Mutating a minibinder against a DUF4404 family protein

The target is a DUF4404 family protein from Candidatus Methylospira mobilis.

Target sequence: MMEKIMSKSEISRALDALRQEIDQIENSAHDDKQRLLALLDTIEDSQEERTEAEAPHALLSEVSEALTEFEVKHPSITGILNDILVILGNSGI

Starting minibinder sequence: SIELLYFLLEIVAKRLRNYEKKGLFKANPNGLKVVKFGVELLIKAFKYIKKGEATPELREAFIEVFDLIREIAKENPEIKKEFEKLVKELKKLA

Folding the sequences together gives this model.
Amino acid sequence: MMEKIMSKSEISRALDALRQEIDQIENSAHDDKQRLLALLDTIEDSQEERTEAEAPHALLSEVSEALTEFEVKHPSITGILNDILVILGNSGI
Amino acid sequence: SIELLYFLLEIVAKRLRNYEKKGLFKANPNGLKVVKFGVELLIKAFKYIKKGEATPELREAFIEVFDLIREIAKENPEIKKEFEKLVKELKKLA
């Protein structure tokens, strides 16, 4: 119970930080910004579902692919995405 | 679940292989975070292996991630510290 409450608090703070960093992306990287906003929406939607404790494999893969794609161009964002991957993964193991 | 643990180890392996392939490990602050997550996963996987409950796939993923971290540790002092912590933890569980 306490660990699940702390994990939801951690993911919420990580999602807030992620949104803040995405909002700072310049117009020159509009495509990157839109892809990251779509990913953020997907993660938030998964957190509002009242289903399994385990994150879906598809979601974990999507986060991992974004990490690979953006880790050079957006290091602050990928730091947060890595934290999210860890939080989501640990909820099921 | 063992299946999720295997899936996560495969994700870590892919990321570590990609870092080595592209020469990005030193330039990327996420490299250490990936290794730390991998170490956590290896410790959890070892508990299944010790109990004789691991699938062949989990055993193979364990070995792959362990070997990747060991190789990276040879040239990266921060990773060497994480690898030494991993070995210490595995010895405690053995």

All structures here are computed, and every effect on binding is a prediction that has not been tested at the bench.

1. The first candidate carries Leu5→Ile in the binder's first helix, where the leucine only grazes the target's Ile93. One would expect it to bind about as tightly as the parent sequence, meaning the best design so far. The isoleucine does settle against Ile93, but this small rearrangement of a hydrophobic side chain seems to add little. Leu5 stays.

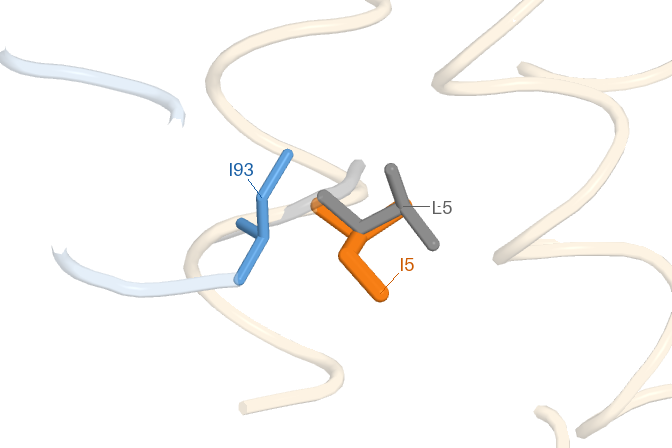
Leu5→Ile beside target Ile93, with the old side chain in gray, the new one in orange and the target in blue. These views use one predicted model apiece and draw its polar contacts as dashes; the description keeps to bonds found in a majority of the models.

2. Ser1→Tyr changes the binder's first residue, which hydrogen bonds to target Glu54 and pairs backbone to backbone with target Gly92. The prediction for this mutation is looser binding. Tyrosine leans on target Ile93 but gives up the serine's hydrogen bonds, and binder Leu4 loses touch with Glu54. A ring against a hydrophobic side chain is probably a poor trade for that polar anchoring, and the mutation is dropped.

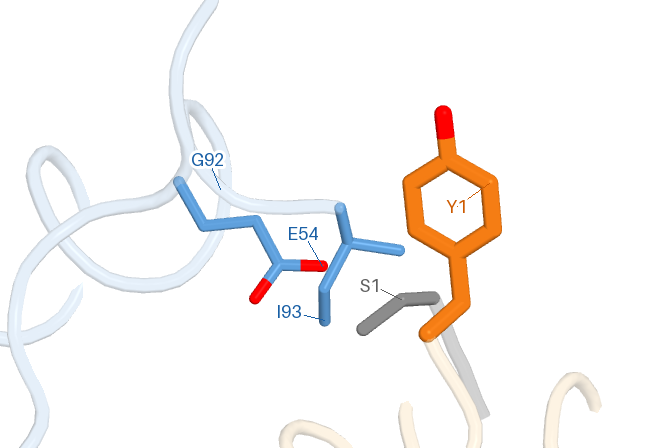
Ser1→Tyr with target Glu54, Gly92 and Ile93.

3. Ile11→Lys and Tyr19→Arg put positive charges on the first helix. In the parent sequence, Ile11 rests on target Leu60, while Tyr19 lies against target Glu71 and hydrogen bonds to it. Following these mutations, the binder is predicted to bind less tightly. Lys11 sits against target Ser61 and Ser64, and Arg19 forms a salt bridge with Glu71. However, Glu71 loses its salt bridge to binder Arg15 and its hydrogen bond to binder Asn28, so the new pairing may merely displace existing ones. Neither mutation can be blamed alone, and neither is kept.

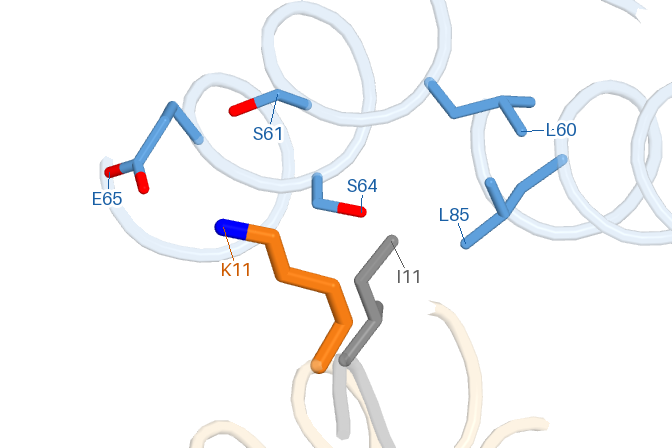
Ile11→Lys with target Leu60, Ser61, Ser64, Glu65 and Leu85.

4. Ile11→Glu places an acid at the position that touches target Leu60. One would expect this candidate to hold the target about as well as the parent sequence does. The glutamate contacts target Ser64 and hydrogen bonds to it, while binder Ser1 loses its bond to target Glu54. Position 11 appears to border both polar and hydrophobic surface, which could let one kind of contact stand in for the other. With no clear gain, Ile11 remains.

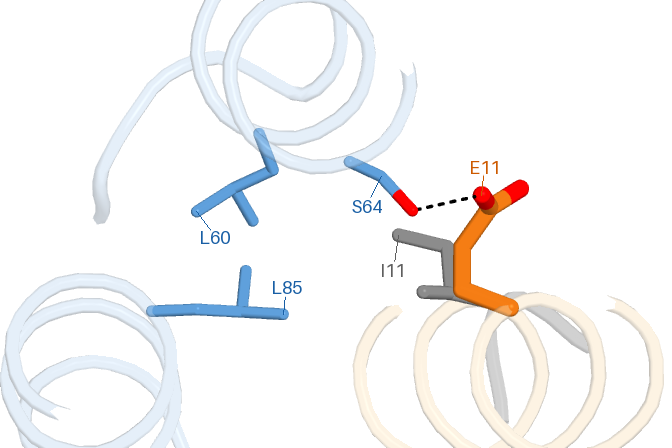
Ile11→Glu with target Leu60, Ser64 and Leu85.

5. Ser1→Ala comes paired with Lys33→Leu in the second helix. The serine bonds to target Glu54 and Gly92, and the lysine lies along target Asn82 and forms a salt bridge with Asp83. For this pair, the modeled result is a looser hold, so the parent sequence stands. Ala1 only brushes the target, and Leu33 keeps the Asn82 contact without the salt bridge. Each mutation removes a polar interaction, and either could account for the decline.

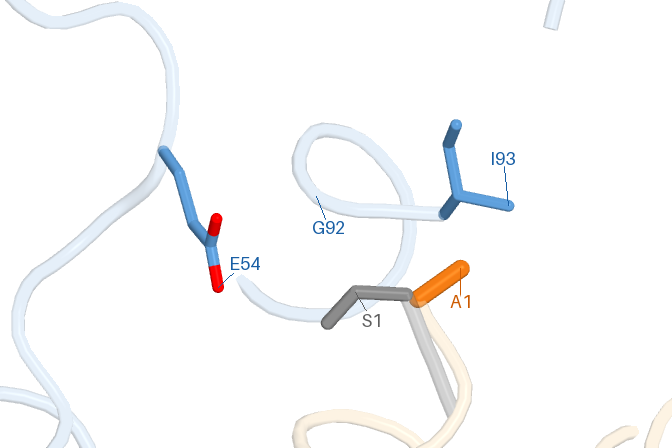
Ser1→Ala with target Glu54, Gly92 and Ile93.

6. Leu8→Trp enlarges a first-helix residue that sits against target Gly89 and Ile93. After this mutation, the binder is expected to bind less tightly. The indole keeps those partners and also reaches target Leu60, Leu85 and Leu88. Its binder neighbors lose out, though: Ser1 parts from Gly92, Leu4 from Ile93 and Ile11 from Leu60. The bulky ring probably makes its contacts by crowding others away, and Leu8 is retained.

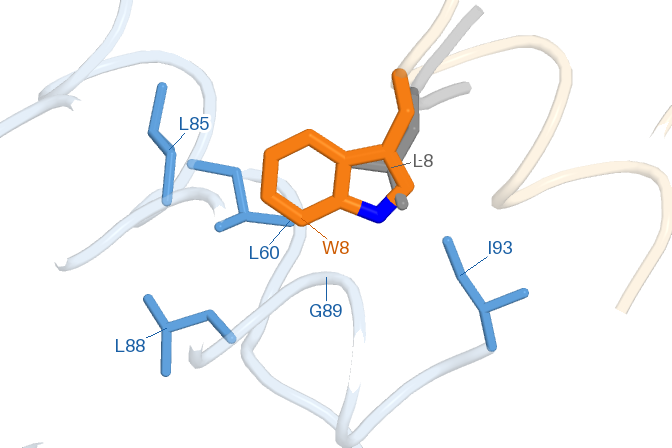
Leu8→Trp among target Leu60, Leu85, Leu88, Gly89 and Ile93.

7. Tyr19→Arg returns, this time with Leu41→Met. Tyr19 touches and hydrogen bonds to target Glu71, while Leu41, in the second helix, hardly reaches target Ile93. One would expect weaker binding than with the parent sequence. Met41 closes up to Ile93 and Arg19 again forms a salt bridge with Glu71, but binder Ser1, Asn28 and Asn30 all lose hydrogen bonds. Arg19 has now appeared in two unfavorable candidates, which casts suspicion on it without isolating its effect. Both mutations are set aside.

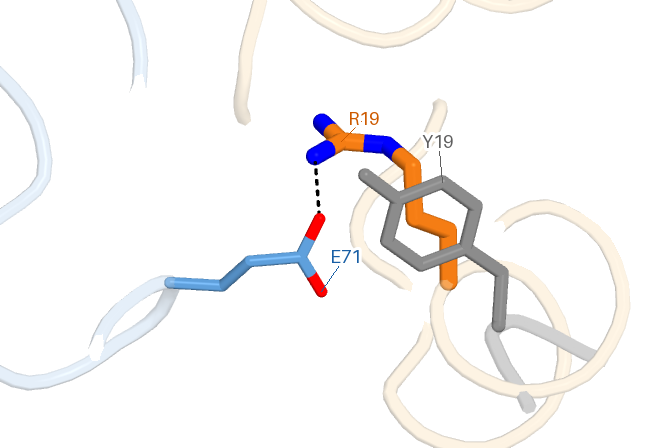
Tyr19→Arg beside target Glu71.

8. Leu4→Gln and Leu8→Thr make adjacent turns of the first helix more polar. Leu4 touches target Glu54, Gly92 and Ile93, and Leu8 touches Gly89 and Ile93. Here the prediction is tighter binding, and this candidate becomes the parent sequence. Gln4 still lies against Glu54 and Ile93, and it adds hydrogen bonds to target His57 and the backbone of Ala55. The smaller Thr8 stays on Gly89, and binder Lys44 gains a hydrogen bond to target Asn90, although binder Asn28 and Asn30 lose bonds. Glutamine's amide plausibly suits the exposed backbone of a target loop, but its contribution cannot be separated from the threonine's.

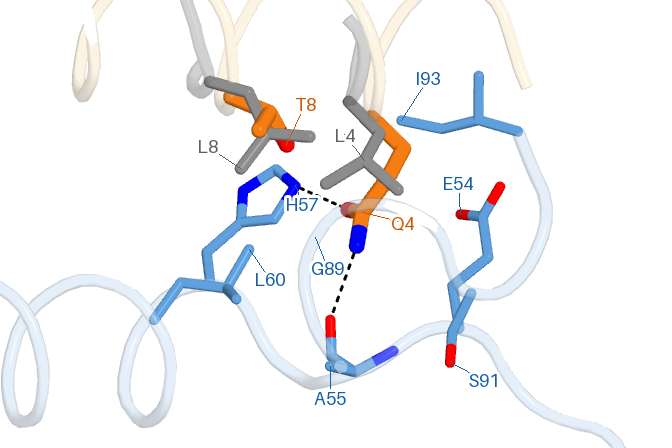
Leu4→Gln and Leu8→Thr with target residues including Glu54, Ala55, His57, Gly89 and Ile93.

9. Asn18→Phe alters a site late in the first helix, where the asparagine makes only glancing contact with target Thr68. Following this mutation, the binder is predicted to bind more tightly. The ring lies across target Thr68 and Glu71, probably covering helix surface that the shorter asparagine leaves open. Nearby, binder Ile11 picks up target Ser64 and Leu85, and binder Arg15 trades a hydrogen bond with target Asn82 for one with the Ser64 backbone. Phe18 joins the parent sequence.

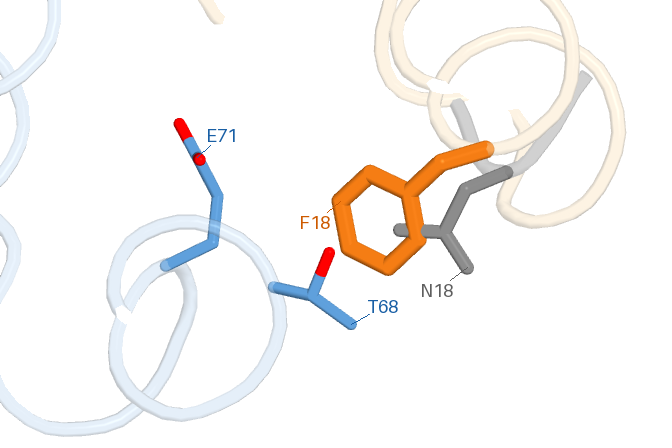
Asn18→Phe with target Thr68 and Glu71.

10. Phe18→Ala is combined with Asn30→Arg in the second helix. Phe18 covers target Thr68 and Glu71. In the current parent sequence, Asn30 touches target Asn82 and hydrogen bonds to Glu71 and Thr78, including the latter's backbone. One would expect this candidate to bind far more weakly, and it is discarded. Ala18 has no lasting contact with the target, whereas Arg30 forms a salt bridge with Glu71 and bonds to Thr78 and the backbone of target Pro75. Losing the ring is a likely cost, given the previous candidate, but the arginine may contribute despite its contacts.

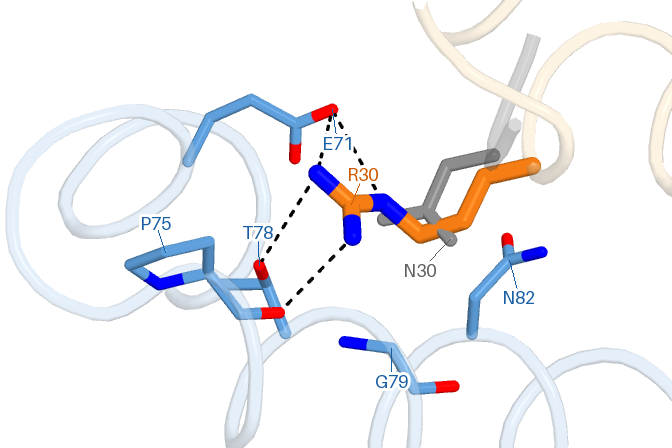
Asn30→Arg with target Glu71, Pro75, Thr78, Gly79 and Asn82.

11. Phe7→Ser and Asn30→Val change a residue on each of the first two helices. Phe7 rests on target His57 and Leu60, and Asn30 bonds to target Glu71 and Thr78. The computed outcome for this pair is much looser binding. Ser7 reaches His57 but not Leu60, Val30 keeps only the contact with target Asn82, and binder Gln4 loses its bond to His57. Lost hydrophobic cover and lost hydrogen bonds could both matter, and neither mutation goes forward.

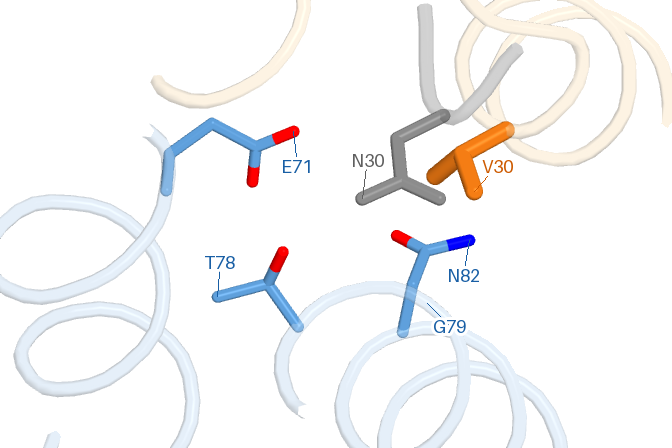
Asn30→Val with target Glu71, Thr78, Gly79 and Asn82.

12. Phe18→His swaps the ring over target Thr68 and Glu71 for a smaller, more polar one. With this mutation, the binder is expected to bind less tightly. Histidine touches only Thr68, while binder Ile11 slips off target Ser64 and binder Arg15 stops packing against Ser64 and Leu85. This suggests that phenylalanine both covers its own patch and helps seat the neighboring stretch of helix, so Phe18 stays.

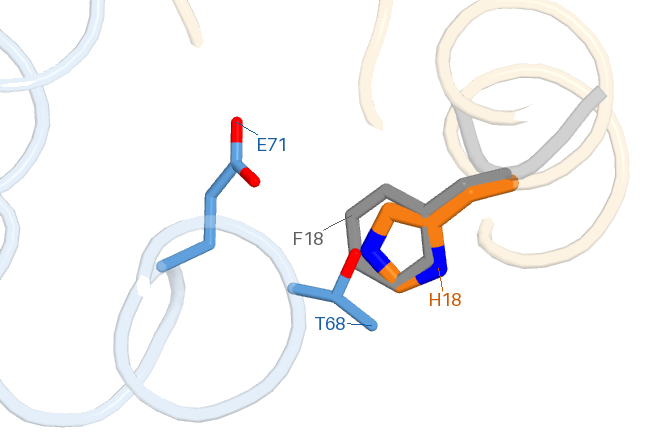
Phe18→His with target Thr68 and Glu71.

13. Gln4→Phe and Ile11→Met come next. Gln4 hydrogen bonds to target Ala55 and His57 and touches Glu54 and Ile93, while Ile11 sits on target Ser64 and Leu85. One would expect far weaker binding than with the parent sequence. Phe4 spreads over a wider patch that includes target Leu60, Gly89 and Gly92, and Met11 also reaches Leu60. Yet the glutamine's hydrogen bonds vanish, binder Thr8 leaves Gly89 and binder Arg15 leaves Leu85. As with tryptophan at position 8, added bulk may be displacing neighbors. The pair is dropped.

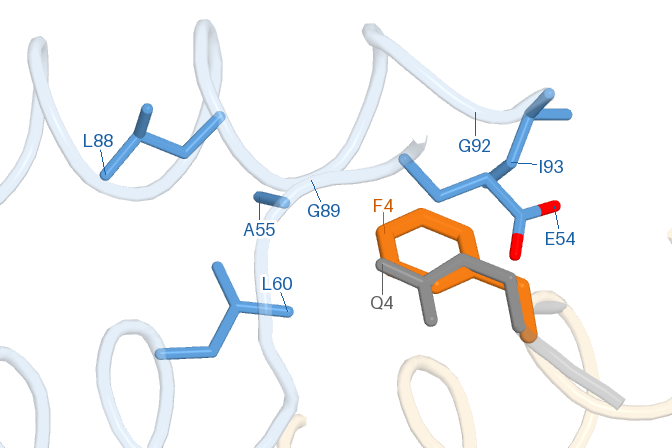
Gln4→Phe with target Glu54, Ala55, Leu60, Leu88, Gly89, Gly92 and Ile93.

14. Gln4→Asn shortens the side chain that bonds to target Ala55 and His57, and Leu5→Pro replaces a leucine that now rests on target Ile93. The prediction in this case is looser binding. Neither new residue keeps a stable contact, and binder Thr8 and Lys44 come away from target Gly89 and Ile93, respectively. Asparagine may be too short, or proline, which lacks a backbone amide hydrogen, may disturb the start of the helix. The parent sequence is unchanged.

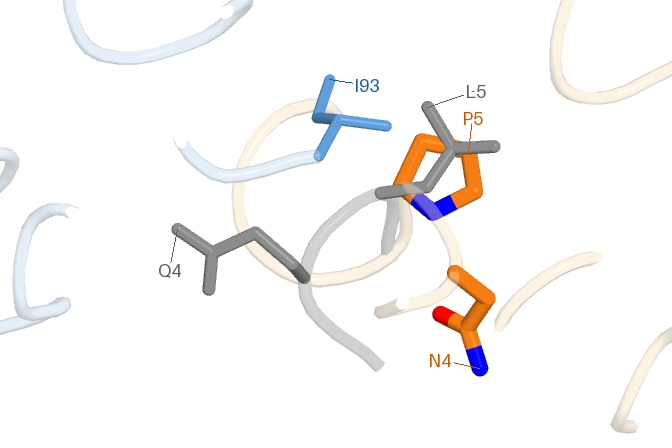
Gln4→Asn and Leu5→Pro near target Ile93, with the old binder laid onto the new pose.

15. Phe18→Tyr adds a hydroxyl to the ring on target Thr68 and Glu71, and Lys33→Glu reverses the charge that pairs with target Asp83. Following these mutations, the binder is predicted to bind far less tightly. It cannot be placed reliably on the target, so there are no contacts to explain the result. Repulsion between Glu33 and Asp83 is a reasonable guess, though the tyrosine may also play a part. Neither is kept.

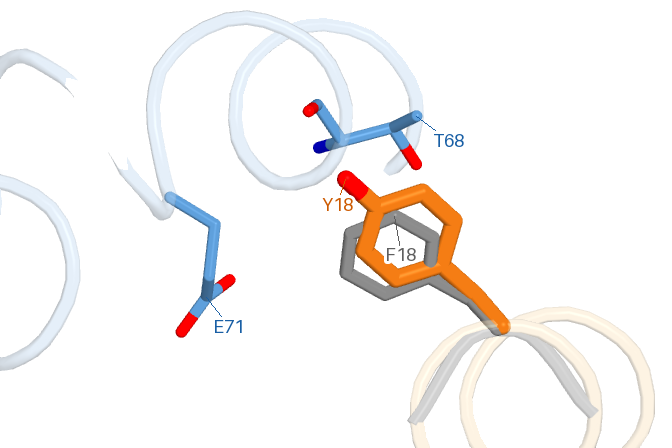
Phe18→Tyr near target Thr68 and Glu71, with the candidate laid onto the pose of the parent sequence.

16. Leu5→Gln changes the residue against target Ile93, and Asn28→Ser changes a loop residue that, in this parent sequence, hydrogen bonds to target Glu71. One would expect this candidate to bind more tightly, and both mutations are adopted. Gln5 still touches Ile93 and Ser28 still bonds to Glu71, while binder Arg15 loses its salt bridge to Glu71 and binder Lys44 its contact with Ile93. The contacts do not explain the gain.

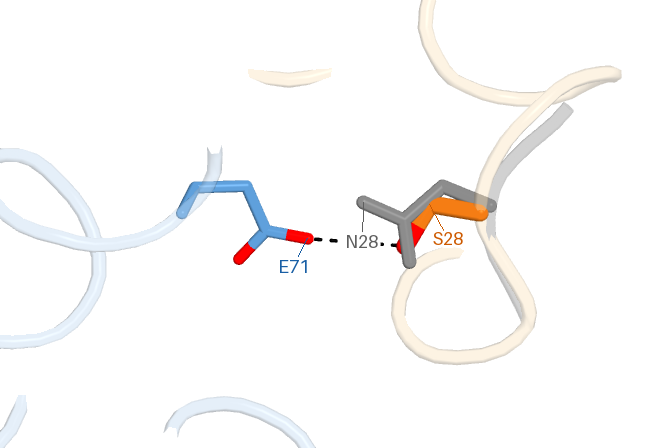
Asn28→Ser beside target Glu71.

The best design overall is candidate 16, which carries Leu4→Gln, Leu5→Gln, Leu8→Thr, Asn18→Phe and Asn28→Ser. It is predicted to bind far better than the starting design, and its interface is modeled with confidence.

Final sequence: SIEQQYFTLEIVAKRLRFYEKKGLFKASPNGLKVVKFGVELLIKAFKYIKKGEATPELREAFIEVFDLIREIAKENPEIKKEFEKLVKELKKLA

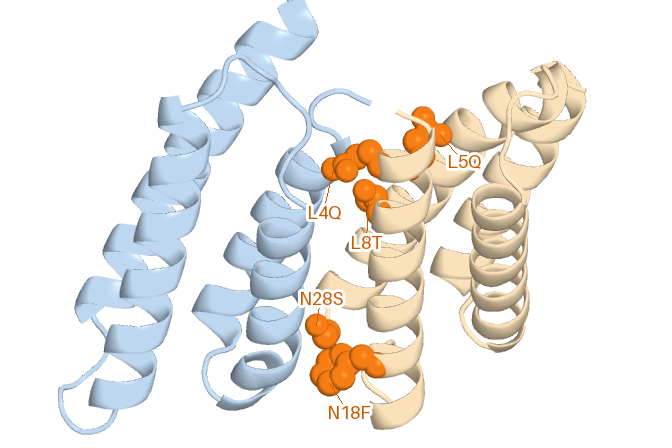
The whole final complex, with the target in pale blue, the binder in pale orange and the side chains that differ from the start as orange spheres.

Where the target's Glu54–His57 stretch meets its Gly89–Ile93 tail, the predictions favor polar binder residues: serine at position 1, and glutamine at 4 together with a compact threonine at 8. Along the target's helices they favor hydrophobic cover, most clearly phenylalanine at binder position 18 over target Thr68 and Glu71. The best design also keeps Phe7 on target His57 and Leu60, and Ile11 on target Ser64 and Leu85, although glutamate at 11 is tolerated in the starting design.

Around target Glu71, the favored arrangement uses neutral hydrogen bonding side chains, namely binder Tyr19, Ser28 and Asn30, while positively charged Lys33 meets target Asp83. Binder Arg15, Phe37 and Lys44 also line the modeled interface, but no candidate varies them.

The predictions argue against tyrosine at position 1, tryptophan at 8 and smaller side chains at 18. Less directly, since the evidence comes from paired mutations, they disfavor phenylalanine or asparagine at 4, proline at 5, serine at 7, arginine at 19 or 30, valine at 30 and loss of the positive charge at 33. Above all, they favor side chains that fit their own patch of the target without crowding their neighbors off it.